# A Nanobody Against a DUF551 Domain-Containing Protein: A Study in Point Mutations

The target is a DUF551 domain-containing protein from Martelella; the sequence shown may be a single domain of it.

Target sequence: MNGWNFDISAAPQGRHSISTYKTNAGETRERRDFVPEKVWIATKCEKVFPSYRLENGRWGGLATGEEPIAWMPYEVPVHPNSLQEDAA

Starting nanobody, numbered sequentially from its first residue: QVQLVESGGGSVQAGGSLRLSCAASGSTSSIEGLGWFRQAPGKEREGVAALVIDLDRTYYADSVKGRFTVSLDNAKNTVYLQMNSLKPEDTALYYCAANDVLAGNVFDPGEYAYWGQGTQVTVSA

The structures and binding effects described here are all computed predictions, and none of them is an experimental result.

1. The first mutant carries R to N at position 57, in CDR2 of the nanobody. It is expected to be a weaker binder than the parent sequence, which is therefore kept. In the parent, the R57 side chain forms a salt bridge with target E66, hydrogen-bonds to the backbone of target G61 and lies against target F49, although it also sits near the like-charged K47. For N57 the model offers no dependable placement, so its contacts cannot be read. A likely reason for the loss is that asparagine is shorter than arginine and has no positive charge to offer E66.

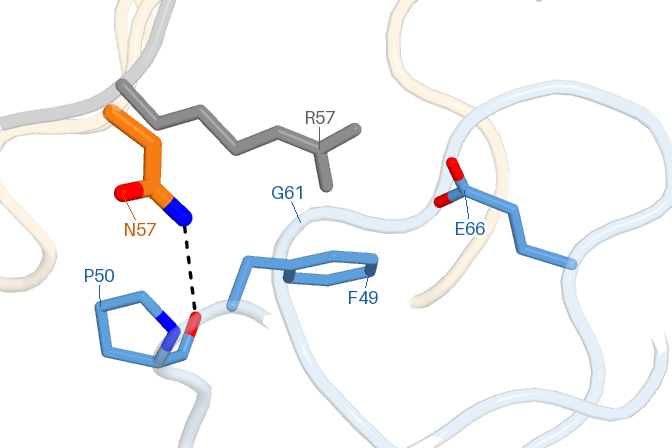
Close-up of R57N, with the old side chain in gray, the new one in orange and target residues F49, P50, G61 and E66 in blue. Only one of the repeated predictions is pictured each time, with dashes for its possible hydrogen bonds; a bond that most other predictions lack is treated as absent in the text.

2. The next mutant combines two mutations, D to S at position 54 in CDR2 and N to R at position 105 in CDR3. Together they are expected to make a stronger binder, and the double mutant becomes the new parent sequence. Position 54 keeps the same contact throughout, a hydrogen bond from its own backbone to target K38. At position 105, N105 hydrogen-bonds to target T64, whereas R105 lies along target L62 and its side chain hydrogen-bonds to the backbone of A63 and E66. Elsewhere, binder E32 gains a hydrogen bond to target Y52, and the backbone of G104 gains one with that of G61. The longer, charged arginine may well contribute, but the two mutations are never separated, so neither can be credited alone.

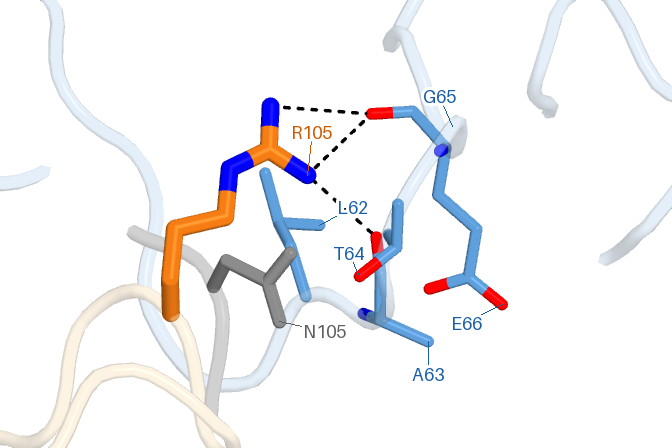
Close-up of N105R, with target residues L62, A63, T64, G65 and E66.

3. In this mutant, G becomes T at position 33, in CDR1. The prediction is a stronger binder, and T33 is carried forward. Neither G33 nor T33 has a lasting contact with the target, so any benefit must be indirect. The visible change is in CDR3, where binder L102 now also rests on target G60 and G61. Threonine is bulkier than glycine and may influence the neighboring loops, but the contacts do not establish this.

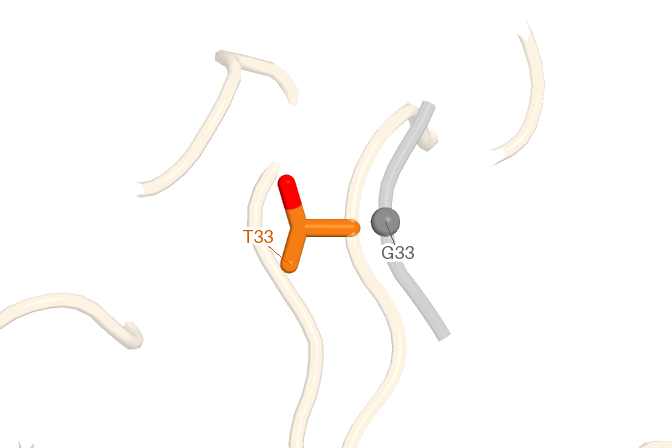
Close-up of G33T, where no target residue is close enough to be drawn.

4. Here the mutation is Y to D at position 59, in CDR2. The mutant is expected to be a much weaker binder, so Y59 stays. In the parent sequence, the tyrosine side chain hydrogen-bonds to the backbone of target G61 and lies against G61 and A63. D59 keeps only the contact with A63 and brings a negative charge close to target E66, which is also negative. Hydrogen bonds from binder E32 to target Y52 and from the backbone of binder S54 to target K38 disappear as well, while binder V106 gains contact with A63. Repulsion between the two acids, added to the loss of a large aromatic surface, is a reasonable explanation.

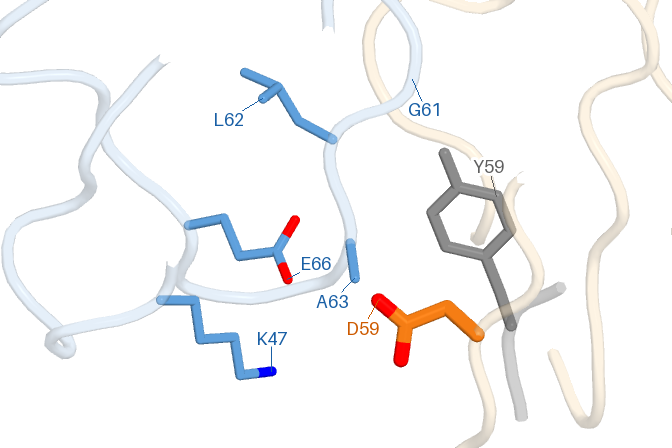
Close-up of Y59D, with target residues K47, G61, L62, A63 and E66.

5. The mutation in this mutant is G to Y at position 104, in CDR3. It is expected to bind about as well as the parent sequence, which is retained. G104 meets the target through backbone hydrogen bonds with G61 and L62, and Y104 preserves them. The new aromatic ring also lies against target R58. In exchange, binder Y59 no longer touches A63, and the salt bridge between binder E111 and target R58 is gone. The new contact may simply offset the lost ones.

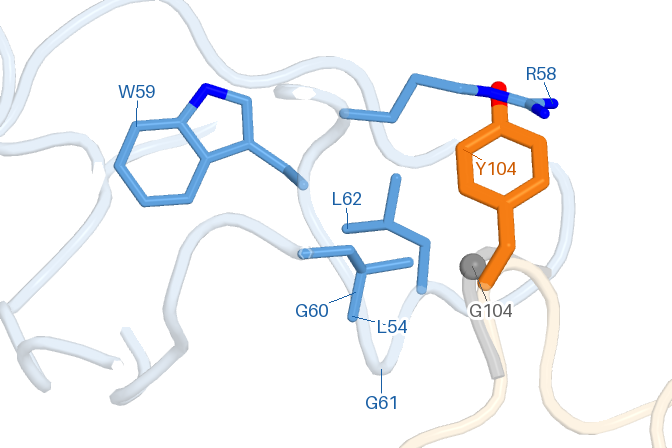
Close-up of G104Y, with target residues L54, R58, W59, G60, G61 and L62.

6. Position 104 is changed again, this time from G to L. Once more the predicted binding is essentially unchanged, and G104 remains in the parent sequence. The backbone hydrogen bonds with target G61 and L62 survive, and the leucine side chain reaches target L54 and R58. The same contacts vanish as with tyrosine: binder Y59 with A63, and the salt bridge from binder E111 to R58. Greasy contact with L54 appears to be balanced by what is given up nearby.

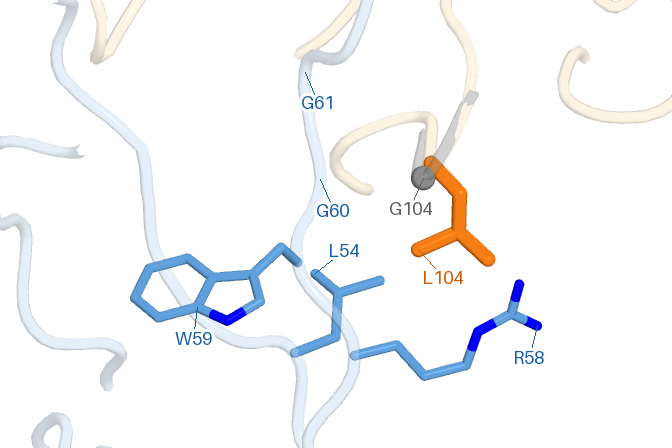
Close-up of G104L, with target residues L54, R58, W59, G60 and G61.

7. This mutant has V to M at position 106, in CDR3. No real difference in binding is expected, and V106 is kept. Valine rests on target G61 and shares backbone hydrogen bonding with L62; methionine does exactly the same. Both side chains are nonpolar, which probably explains why the exchange is tolerated.

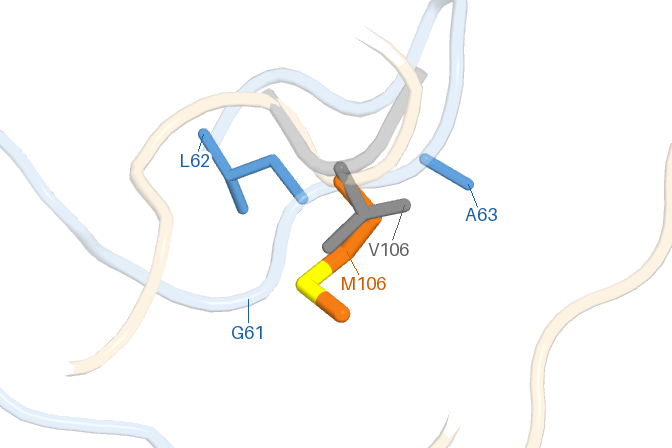
Close-up of V106M, with target residues G61, L62 and A63.

8. Position 57 in CDR2 is revisited with R to L. A much weaker binder is expected, so R57 stays. The arginine still bridges to target E66, hydrogen-bonds to the backbone of G61 and covers F49. The model does not settle on a trustworthy placement for L57. Leucine could in principle suit F49, but it has neither the charge to pair with E66 nor a polar group for the backbone of G61, and greasy character alone seems a poor replacement.

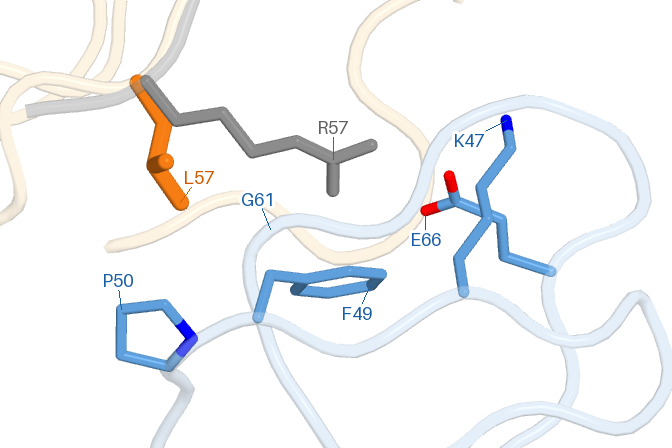
Close-up of R57L, laid onto the parent's pose, with target residues K47, F49, P50, G61 and E66.

9. At position 102, in CDR3, L is replaced by V. The mutant is expected to match the parent sequence closely, and L102 is retained. Leucine lies against target Y52, L54, G60 and G61; the smaller valine keeps all of these except G61. Around it, binder S54 gains a hydrogen bond to target Y52, while binder E32 loses its own to the same residue and binder L55 comes away from K38. Valine is still compact and nonpolar, which may be enough for this surface.

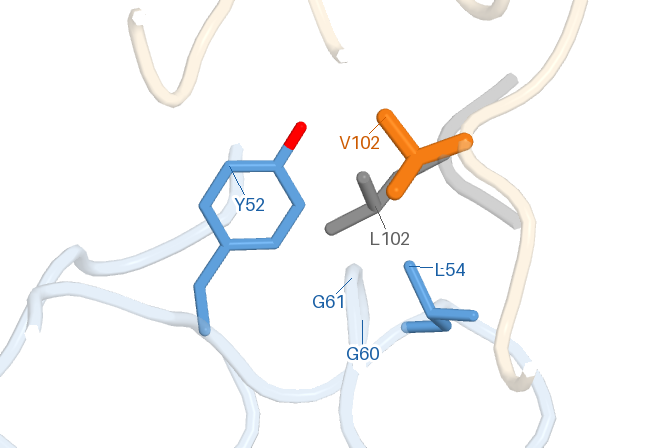
Close-up of L102V, with target residues Y52, L54, G60 and G61.

10. The mutation now is R to S at position 57. This mutant, too, is predicted to bind much more weakly, and the parent sequence keeps its arginine. What is at stake is again the salt bridge to target E66, the hydrogen bond to the backbone of G61 and the contact with F49. No reliable placement emerges for S57. Serine is polar but small and uncharged, so polarity by itself does not appear to replace the long, positive side chain.

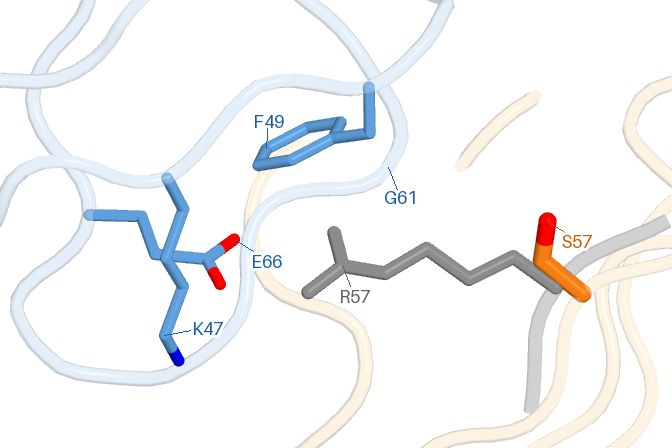
Close-up of R57S, laid onto the parent's pose, with target residues K47, F49, G61 and E66.

11. Position 102 is tested with L to Y. The result is expected to be a much weaker binder, and L102 stays in place. Tyrosine still touches target Y52 and L54 and adds P36, but it leaves G60 and G61, where leucine rests. A plausible reading is that the larger ring cannot settle against the glycines as a compact side chain does.

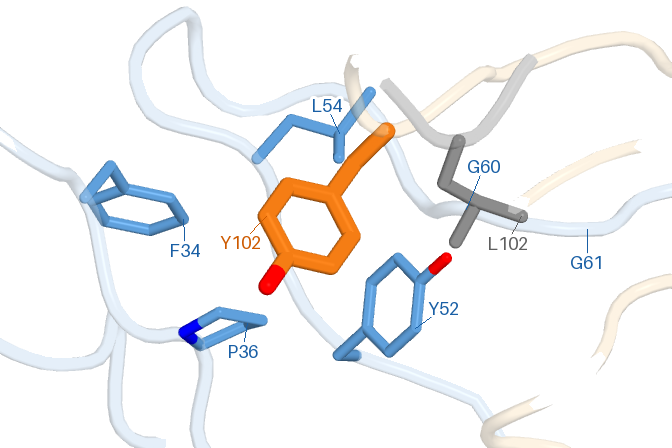
Close-up of L102Y, with target residues F34, P36, Y52, L54, G60 and G61.

12. Two CDR3 mutations are made together, A to Y at position 103 and F to L at position 107. The pair is predicted to bind much more weakly, and neither mutation is kept. A103 shares a backbone hydrogen bond with target G61, while F107 has only a marginal contact with T64. Neither replacement is placed with any certainty. The bulk of Y103 might disturb the loop, but nothing here separates its effect from that of L107.

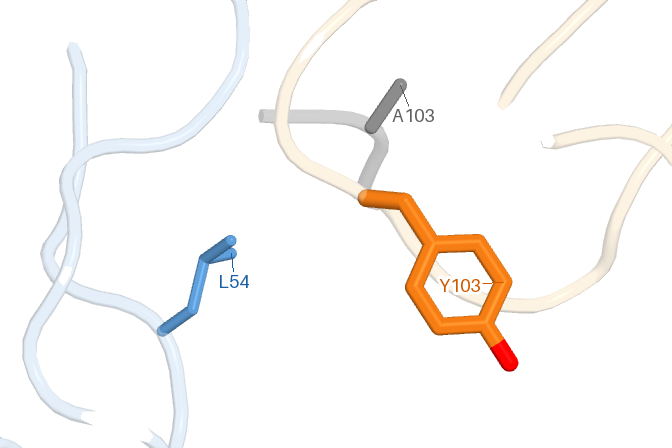
Close-up of A103Y, with target residue L54.

13. The change is V to S at position 52, in CDR2. This mutant is expected to be a stronger binder and becomes the new parent sequence. Neither V52 nor S52 has a lasting contact with the target. Nearby, binder S54 gains a hydrogen bond to target Y52 as binder E32 loses one. The same exchange accompanies L102V, where binding is predicted to stay level, so it does not explain the gain. The cause remains open.

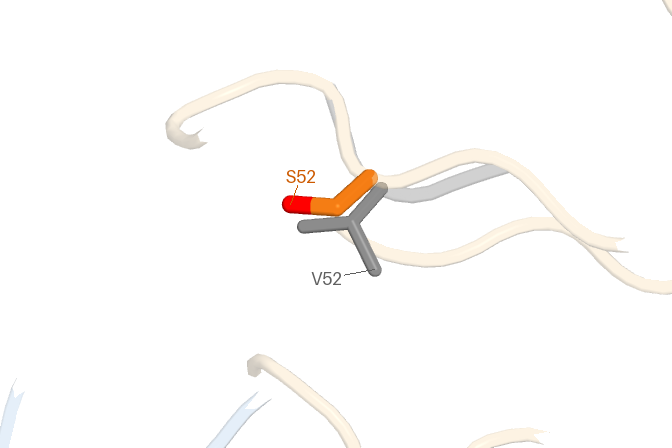
Close-up of V52S, where no target residue is close enough to be drawn.

14. E is replaced by L at position 111, in CDR3. The predicted outcome is a much weaker binder, so E111 remains. Its acidic side chain forms a salt bridge with target R58, and L111 has no lasting contact in its place. Leucine probably fails because it leaves the arginine's charge unanswered. The G104 mutants also lose this salt bridge without a predicted penalty, but they retain the acid and place a new side chain against R58.

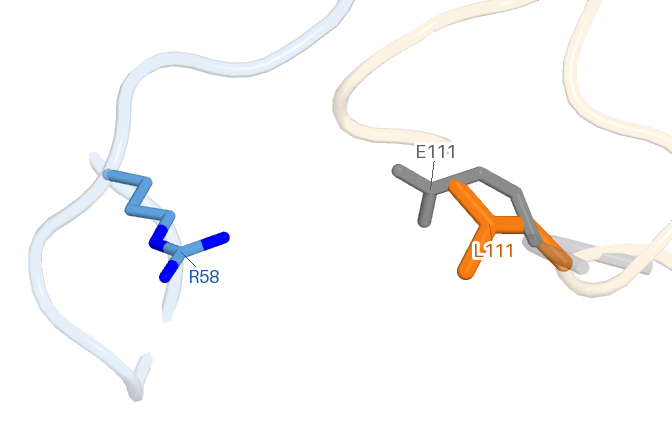
Close-up of E111L, with target residue R58.

15. L to R at position 102 is the next mutation. It is expected to give a much weaker binder, and the parent sequence is unchanged. R102 touches target P36 and Y52 but abandons L54, G60 and G61. A charged side chain is a poor match for the nonpolar surface of L54, which may account for much of the loss.

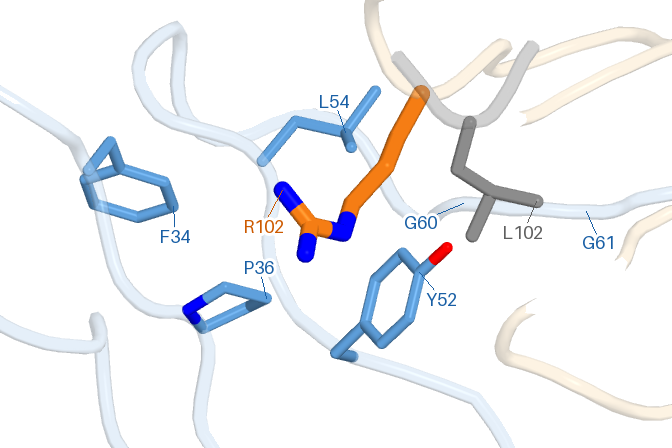
Close-up of L102R, with target residues F34, P36, Y52, L54, G60 and G61.

16. This mutant joins S to L at position 54, in CDR2, with L to V at position 102, in CDR3. It is expected to be a much weaker binder, and neither mutation is adopted. S54 has a backbone hydrogen bond to target K38 and another hydrogen bond to Y52; L54 of the binder loses both and merely lies against Y52. V102 keeps Y52 and G60 but loses target L54 and G61. Since L102V alone is predicted to be neutral in the earlier parent, suspicion falls on S54L, perhaps because leucine cannot replace serine's polar side chain. S54L is not tested alone, however.

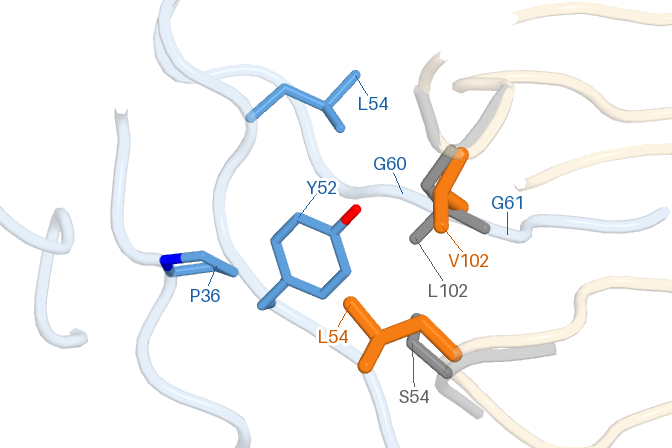
Close-up of S54L and L102V, with target residues P36, Y52, L54, G60 and G61.

The best design is therefore the parent sequence that carries G33T, V52S, D54S and N105R. It is predicted to bind far more strongly than the starting nanobody, with moderate confidence in the modelled interface.

Final nanobody: QVQLVESGGGSVQAGGSLRLSCAASGSTSSIETLGWFRQAPGKEREGVAALSISLDRTYYADSVKGRFTVSLDNAKNTVYLQMNSLKPEDTALYYCAANDVLAGRVFDPGEYAYWGQGTQVTVSA

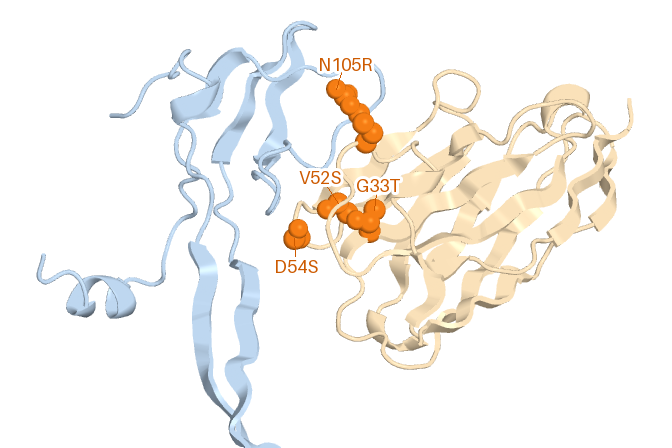
The whole final complex, with the target in pale blue, the binder in pale orange and the side chains that differ from the start as orange spheres.

**What this target wants from a binder**

The predictions favor a nanobody that uses CDR2 and CDR3 to hold the target's loop from R58 to E66 and the neighboring stretch from K47 to L54. At position 57 they favor arginine, long and positive, facing E66; asparagine, leucine and serine all fall short. At 59 they favor tyrosine over aspartate, whose negative charge comes close to E66. At 111 they favor an acid opposite R58, and leucine is a poor substitute.

Position 102 calls for a compact, nonpolar side chain against Y52, L54 and G60. Leucine and valine are predicted to be equivalent there, while tyrosine and arginine are best avoided. Position 106 accepts valine or methionine against G61. Position 104 tolerates glycine, tyrosine or leucine, provided its backbone hydrogen bonds with G61 and L62 remain.

Other lessons are less certain. Arginine at 105 and serine at 54 arrive together in a stronger predicted binder, so their shares are unknown, and leucine at 54 is suspect only in combination. Changing 103 and 107 together looks harmful, without showing which matters. Finally, T33 and S52 are favored although neither touches the target, a reminder that residues behind an interface can matter for reasons the contacts do not reveal.